Substitutions in a nanobody designed against a PTS cellobiose-specific IIA component

The target was the cellobiose-specific IIA component of a PTS system from Bacillota, or possibly one domain of it.

Target sequence: MEGIELICFKMISHCGSAKSSFIESLEESRNGHFDKAQHLIRSGNDELTRGHKYHAELLTQEANNNLDAISLLLIHAEDQLMNTETVKIMAEEFLENYKMKSCSEVETV

Starting nanobody, numbered sequentially along the chain: EVQLVESGGGLVQAGGSLRLSCVASGIIIEDNLVAWYRQPPGNERDWVATIFLDLIGYADSVKGRFTVSRDNAKNTLYLQMNSLEPEDTATYYCWDNRNNIWGQGTLVTVSS

A model of the two together, with the target as the first chain:
Amino acid sequence: MEGIELICFKMISHCGSAKSSFIESLEESRNGHFDKAQHLIRSGNDELTRGHKYHAELLTQEANNNLDAISLLLIHAEDQLMNTETVKIMAEEFLENYKMKSCSEVETV
Amino acid sequence: EVQLVESGGGLVQAGGSLRLSCVASGIIIEDNLVAWYRQPPGNERDWVATIFLDLIGYADSVKGRFTVSRDNAKNTLYLQMNSLEPEDTATYYCWDNRNNIWGQGTLVTVSS
């Protein structure tokens, strides 16, 4: 397995790892473990950054006319990257929401 | 409910072989992107191999030594590991991309 297919599998693998970290951070945020949640978001971001580096390789291959045809694997790699970006946004927003909820409860009391 | 159950791990000498199994329920392995990952002691989980439709991909560190396959009748994913090295020591996980579900893992220890 070489070239474009390997790049796609590496993108998907890094996205899977990133998504797991972001999903775990949602659970930690809900349970009030904000420092752990932040660490998980950072870890997920590191993995997502690696996924984007492979995406940049894919774009370079397209610019060099090295993409023969659009395949189901190529489409899947792209949708996984975008899907993982969405999960990241949700994890960040929920962390802030739970932190503000905790702070608001303290102010009210 | 989607469930993945790994088995086949154990202690093996360097140069040896093991075959891991991942039995799935709640999904059809043939229709999904499924993968093997491994987590060496004290390290993060690393990608090992993926099968999707007719396509199979391997990490460079295992290429030529590991083979992924599936048995659609048993809804089971396999990892045949040959020429094992101490660096292959890890807990091996099966992963379902669609649901982002992991199995509980099976420990492989390769002694020198």

All structures and binding effects described here were computed, and only experiments could confirm them.

The first variant combined Thr50Met and Ile56Tyr in CDR2, and its predicted affinity rose. Thr50 had rested against the target's Phe9, whereas the longer, flexible methionine also reached Ile12 and Ser13. Position 56 only grazed the target with either side chain. Broader packing by methionine was a plausible explanation, although the substitutions were not tested separately. Both were kept, and this variant became the reference, the best design so far, on which new variants were built.

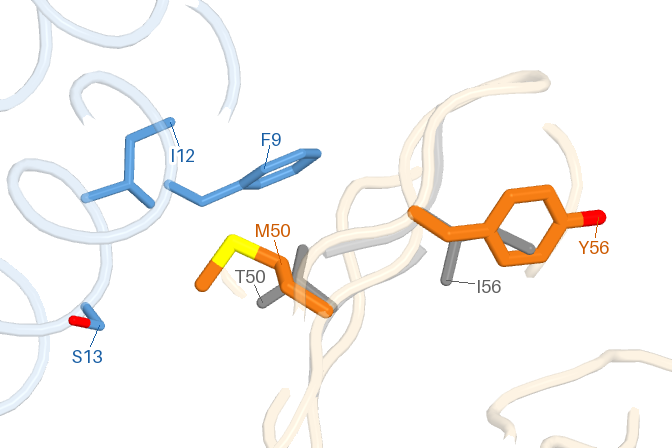
Thr50Met and Ile56Tyr are shown with target residues Phe9, Ile12 and Ser13, with old side chains in gray, new ones in orange and the target's residues in blue. Dashes in these pictures mark polar contacts in a single prediction; the text follows the consensus of the predictions, so the two can differ.

Leu33Arg in CDR1, together with Tyr58Phe in CDR2, was predicted to be very damaging. Leu33 had packed against the target's Ile12, while Tyr58 had only brushed its Leu6. The variant could not be placed reliably on the target. A charge beside a hydrophobic side chain may have been costly, but the two effects could not be separated.

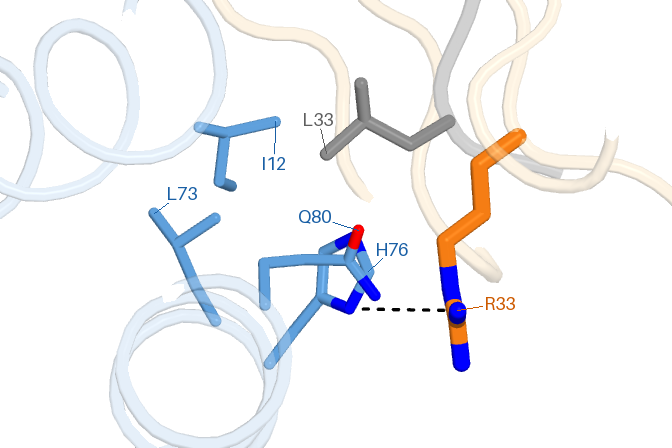
Leu33Arg is shown with target residues Ile12, Leu73, His76 and Gln80.

With Asn100Arg in CDR3, predicted affinity fell sharply. Asn100 had lain against the target's Lys19, and no dependable binding arrangement emerged with arginine. Its extra bulk, or a positive charge close to lysine, may have been unsuitable.

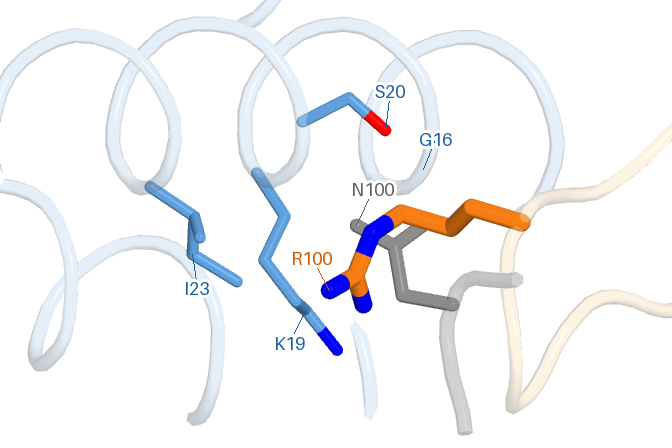
Asn100Arg is shown with target residues Gly16, Lys19, Ser20 and Ile23.

The variant carrying Tyr58Arg and Trp95Arg was expected to be a much weaker binder, and its position on the target was uncertain. Tyr58 had made little contact, but Trp95 in CDR3 had covered the target's Ile12 and Gly16. Glycine leaves room for a broad ring to lie close to a helix, so losing tryptophan was a likely, though unisolated, cause.

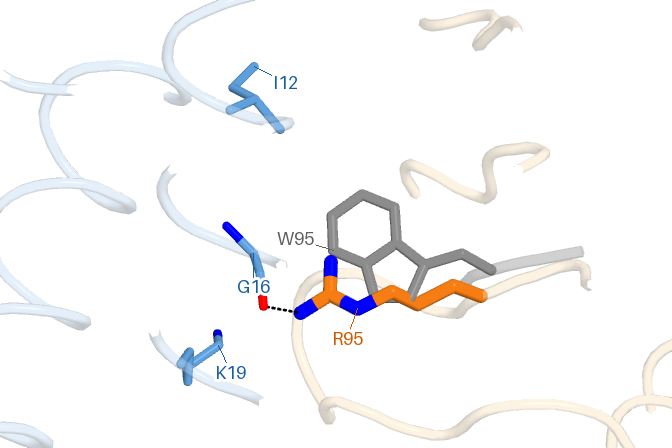
Trp95Arg is shown with target residues Ile12, Gly16 and Lys19.

Predicted affinity decreased with Leu55Phe in CDR2. Leucine had fitted against the target's Glu5, Phe9 and Leu73, but the phenylalanine variant had no clearly defined placement. A rigid ring may have adapted poorly to this partly charged, partly hydrophobic site.

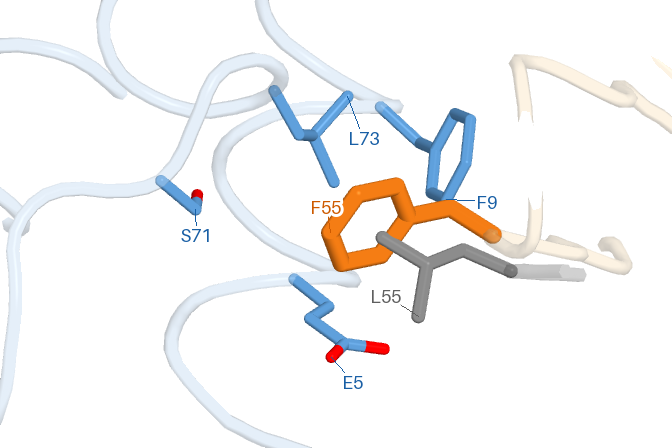
Leu55Phe is shown with target residues Glu5, Phe9, Ser71 and Leu73.

Gly57Val, also in CDR2, brought a large decrease in predicted affinity and left the docking uncertain. Gly57 had made only glancing contact with the target's Phe9. Because glycine needs little space and permits unusual backbone angles, a side chain here may have crowded the interface or distorted the loop.

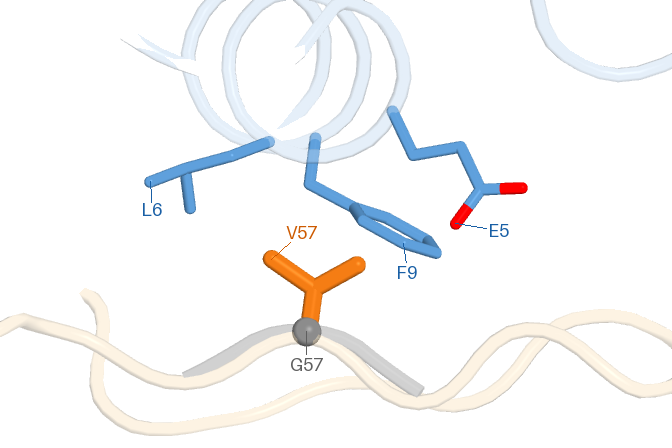
Gly57Val is laid onto the reference pose, with target residues Glu5, Leu6 and Phe9.

Asn100Leu was predicted to be highly damaging. No trustworthy complex was obtained once leucine replaced the asparagine beside the target's Lys19. Leucine is uncharged and close to asparagine in size, so bulk and repulsion could not be the whole explanation at this position. The polar amide itself may have mattered.

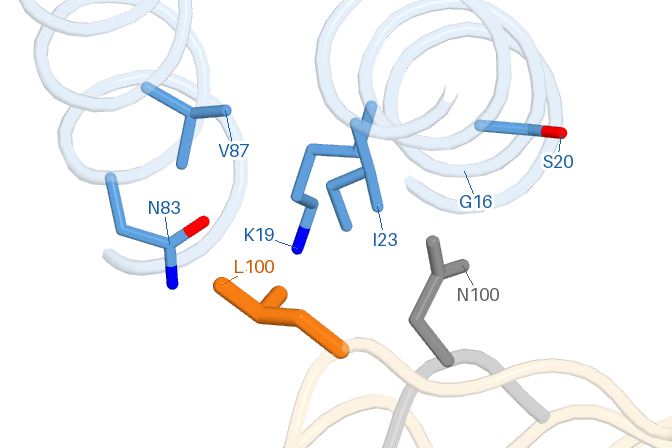
Asn100Leu is shown with target residues Gly16, Lys19, Ser20, Ile23, Asn83 and Val87.

When Gly57Ala was paired with Asn100Phe, predicted affinity fell steeply. The modest reference contacts, with the target's Phe9 and Lys19 respectively, gave way to an unresolved binding mode. Both positions had already proved sensitive, and either substitution could have been responsible.

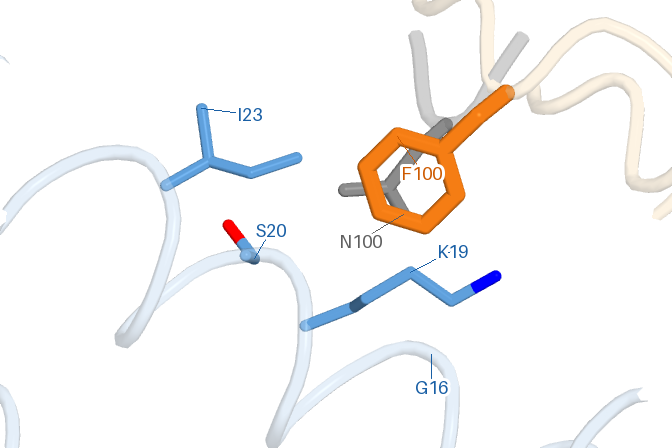
Asn100Phe is shown with target residues Gly16, Lys19, Ser20 and Ile23.

The Gly57Ser variant was expected to be a far weaker binder, again without a reliable placement. Even a small polar side chain was thus a poor replacement for the glycine near the target's Phe9, which supported a need for minimal size or backbone freedom.

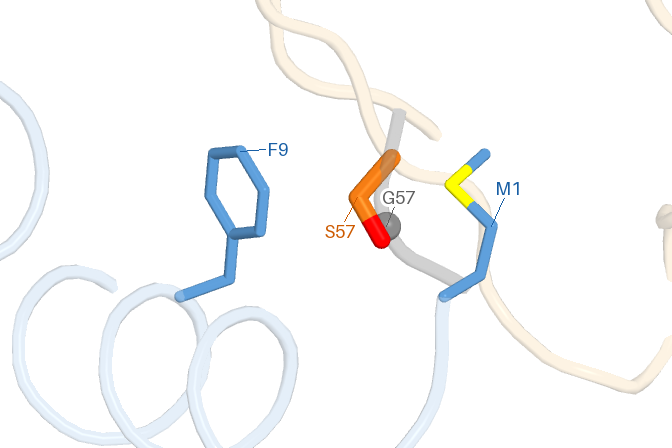
Gly57Ser is shown with target residues Met1 and Phe9.

Leu55Val with Asn100Asp lowered predicted affinity greatly, and the geometry of the complex was in doubt. The shorter valine may not have spanned the target's Glu5, Phe9 and Leu73 as leucine had. Aspartate might have been expected to suit the target's Lys19, but any such benefit was not evident in this pair.

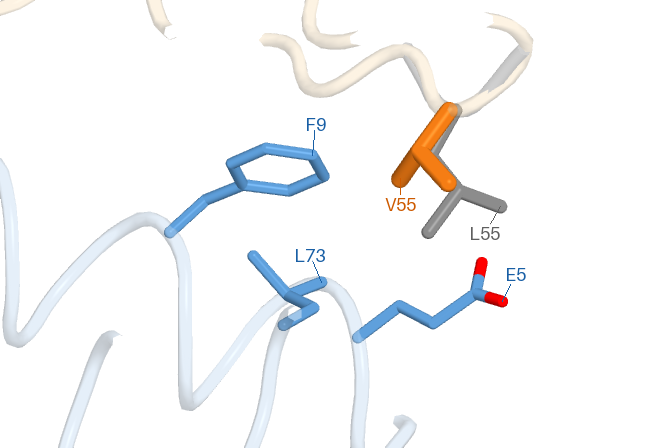
Leu55Val is laid onto the reference pose, with target residues Glu5, Phe9 and Leu73.

With Asn97Glu in CDR3, predicted affinity rose sharply. Asn97 had formed hydrogen bonds with the target's His76 and Gln80 and packed against His76. Glutamate retained the bond to His76 and packed against both residues, suggesting that its greater reach, perhaps aided by its charge, suited this polar patch. In the binder's CDR2, Phe52 gained contact with the target's His76, and Leu53 with its Leu72. Meanwhile, the binder's Trp95 lost its packing on Ile12, and Asn100 its packing on Lys19, so those contacts were apparently dispensable. This variant became the reference.

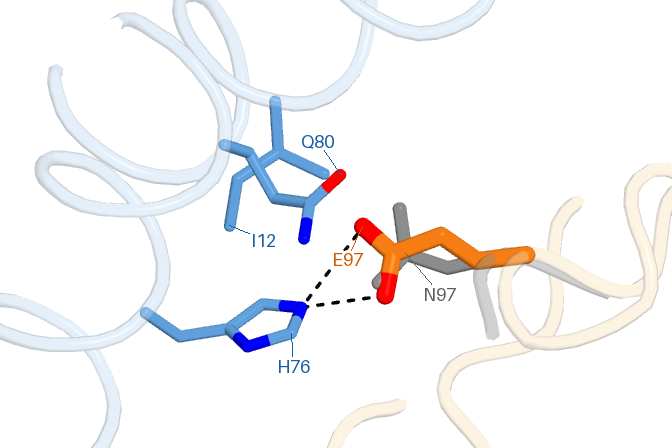
Asn97Glu is shown with target residues Ile12, His76 and Gln80.

Leu53Thr was predicted to be tolerated, with little change either way. The smaller threonine did not maintain leucine's contact with the target's Leu72, which implied that this contact contributed little. The reference kept Leu53.

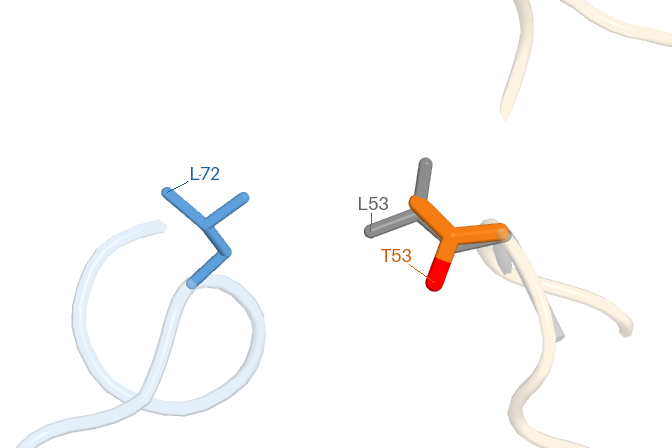
Leu53Thr is shown with target residue Leu72.

Phe52Ser caused a steep fall in predicted affinity. The phenylalanine ring had packed against the target's Leu72, Leu73 and His76. With serine, the nanobody adopted a different pose, in which the new hydroxyl formed a hydrogen bond with the target's Ser13. The ring had probably helped to anchor the original orientation.

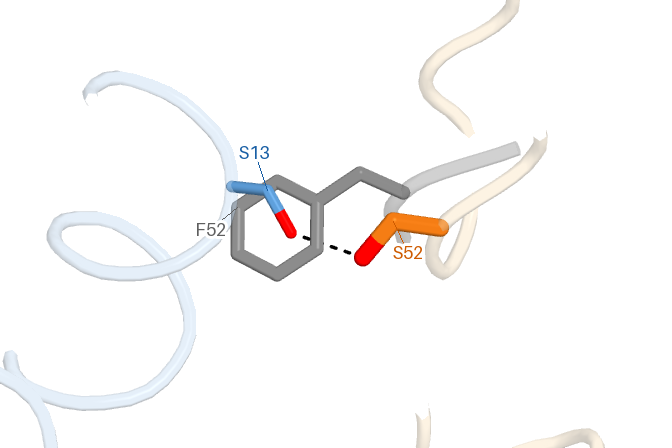
Phe52Ser is shown with target residue Ser13, with the reference binder laid onto the new pose.

Phe52Ile was also predicted to be severely damaging. Isoleucine lost the ring's contacts and merely skimmed the target's Phe9. The binder's Leu53 also came away from Leu72, and its Leu55 from Glu5 and Phe9. Hydrophobicity alone was evidently insufficient, and the large, flat ring seemed to support the seating of neighboring CDR2 residues.

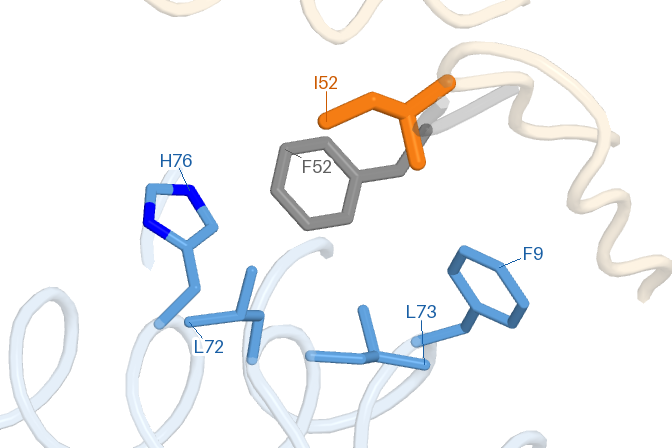
Phe52Ile is shown with target residues Phe9, Leu72, Leu73 and His76.

Combining Leu53Asn with Glu97Asp gave what was expected to be a much weaker binder. Asn53 made no lasting contact with the target. Asp97 kept the hydrogen bond and packing with the target's His76 but no longer packed against Gln80. The binder's Phe52 lost His76 and gained Phe9, while Trp95 regained Ile12, partly reversing the changes seen with Asn97Glu. Since position 53 had accepted threonine, the shorter acid was the likelier cause, suggesting that charge could not replace reach, although Glu97Asp was not tested alone.

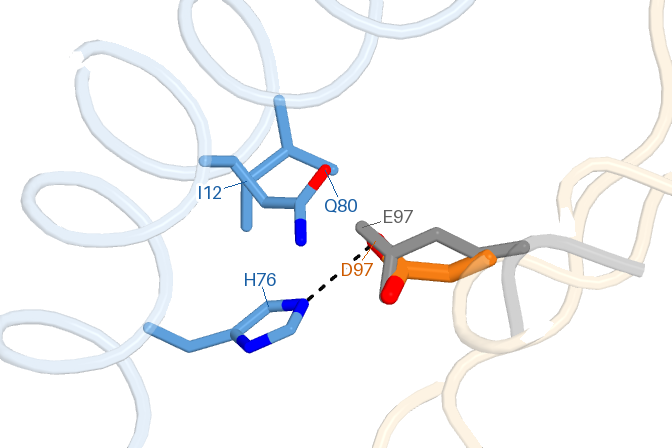
Glu97Asp is shown with target residues Ile12, His76 and Gln80.

Predicted affinity increased with Leu55Arg. Arginine preserved leucine's packing against the target's Glu5, Phe9 and Leu73 and added a salt bridge to Glu5. Its flexible hydrocarbon stem and charged tip appeared to match this mixed site in a way that phenylalanine and valine could not. An unfavorable approach between the binder's Asp60 and the target's Glu2 also disappeared. The substitution was carried into the reference.

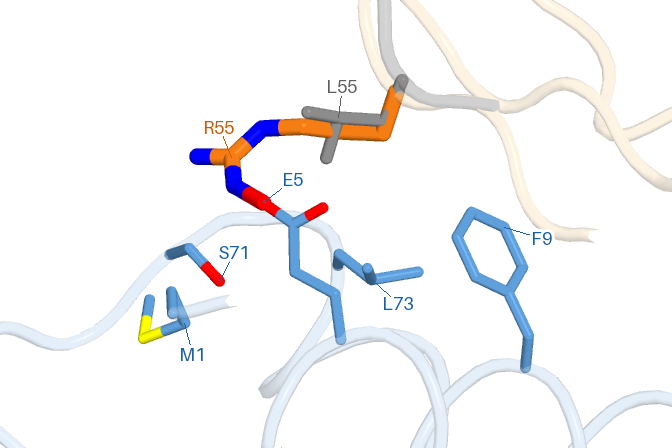
Leu55Arg is shown with target residues Met1, Glu5, Phe9, Ser71 and Leu73.

Leu53Phe left predicted affinity essentially unchanged. Despite its size, phenylalanine made no persistent contact with the target, whereas leucine had touched Leu72. As with threonine, losing that contact seemed to cost little, and the reference was retained.

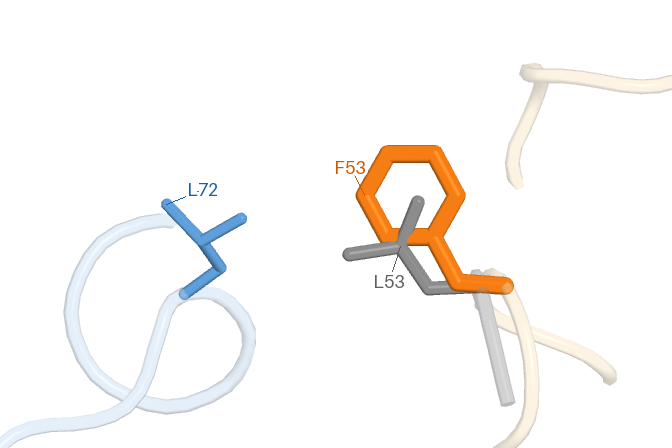
Leu53Phe is shown with target residue Leu72.

The best design therefore carried Thr50Met, Leu55Arg, Ile56Tyr and Asn97Glu. It was expected to be a much stronger binder than the starting nanobody, and its interface was predicted with confidence.

Final sequence: EVQLVESGGGLVQAGGSLRLSCVASGIIIEDNLVAWYRQPPGNERDWVAMIFLDRYGYADSVKGRFTVSRDNAKNTLYLQMNSLEPEDTATYYCWDERNNIWGQGTLVTVSS

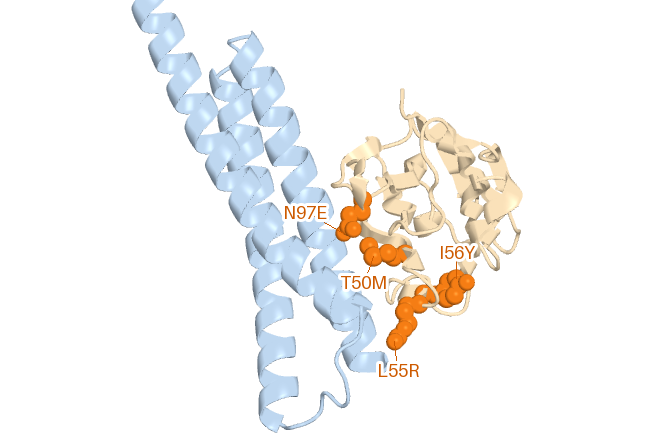
The whole final complex is shown with the target in pale blue, the binder in pale orange and the side chains that differ from the start as orange spheres.

Overall, the predictions favored nonpolar packing on the target's helices, with polar side chains long enough to reach their partners. Around the target's Phe9, Ile12 and Ser13, this packing came from the binder's Leu33, Trp47 and Met50, with Trp95 over Gly16. The strongest preferences were for an aromatic ring at binder position 52, against Leu72, Leu73 and His76, and for glutamate at 97, against His76 and Gln80. Position 55 favored a flexible, positive side chain that could both pack and pair with the target's Glu5. Framework residues added contacts whose importance was not tested: Tyr37 and Trp102 formed hydrogen bonds with the target's Ser13 backbone and Ser20, respectively, while Asp60 paired with its Lys10 and Glu44 with its Arg50, though Glu44 also lay near the like-charged Glu47.

The predictions argued against replacing the binder's Gly57 or Asn100, the latter resting on the target's Ile23 in the final model, and against removing the ring at 52 or adding one at 55. With less certainty, because the substitutions came in pairs, they also disfavored arginine at 33 or 95 and a shortened acid at 97. Position 53 accepted both threonine and phenylalanine, with no predicted gain from either.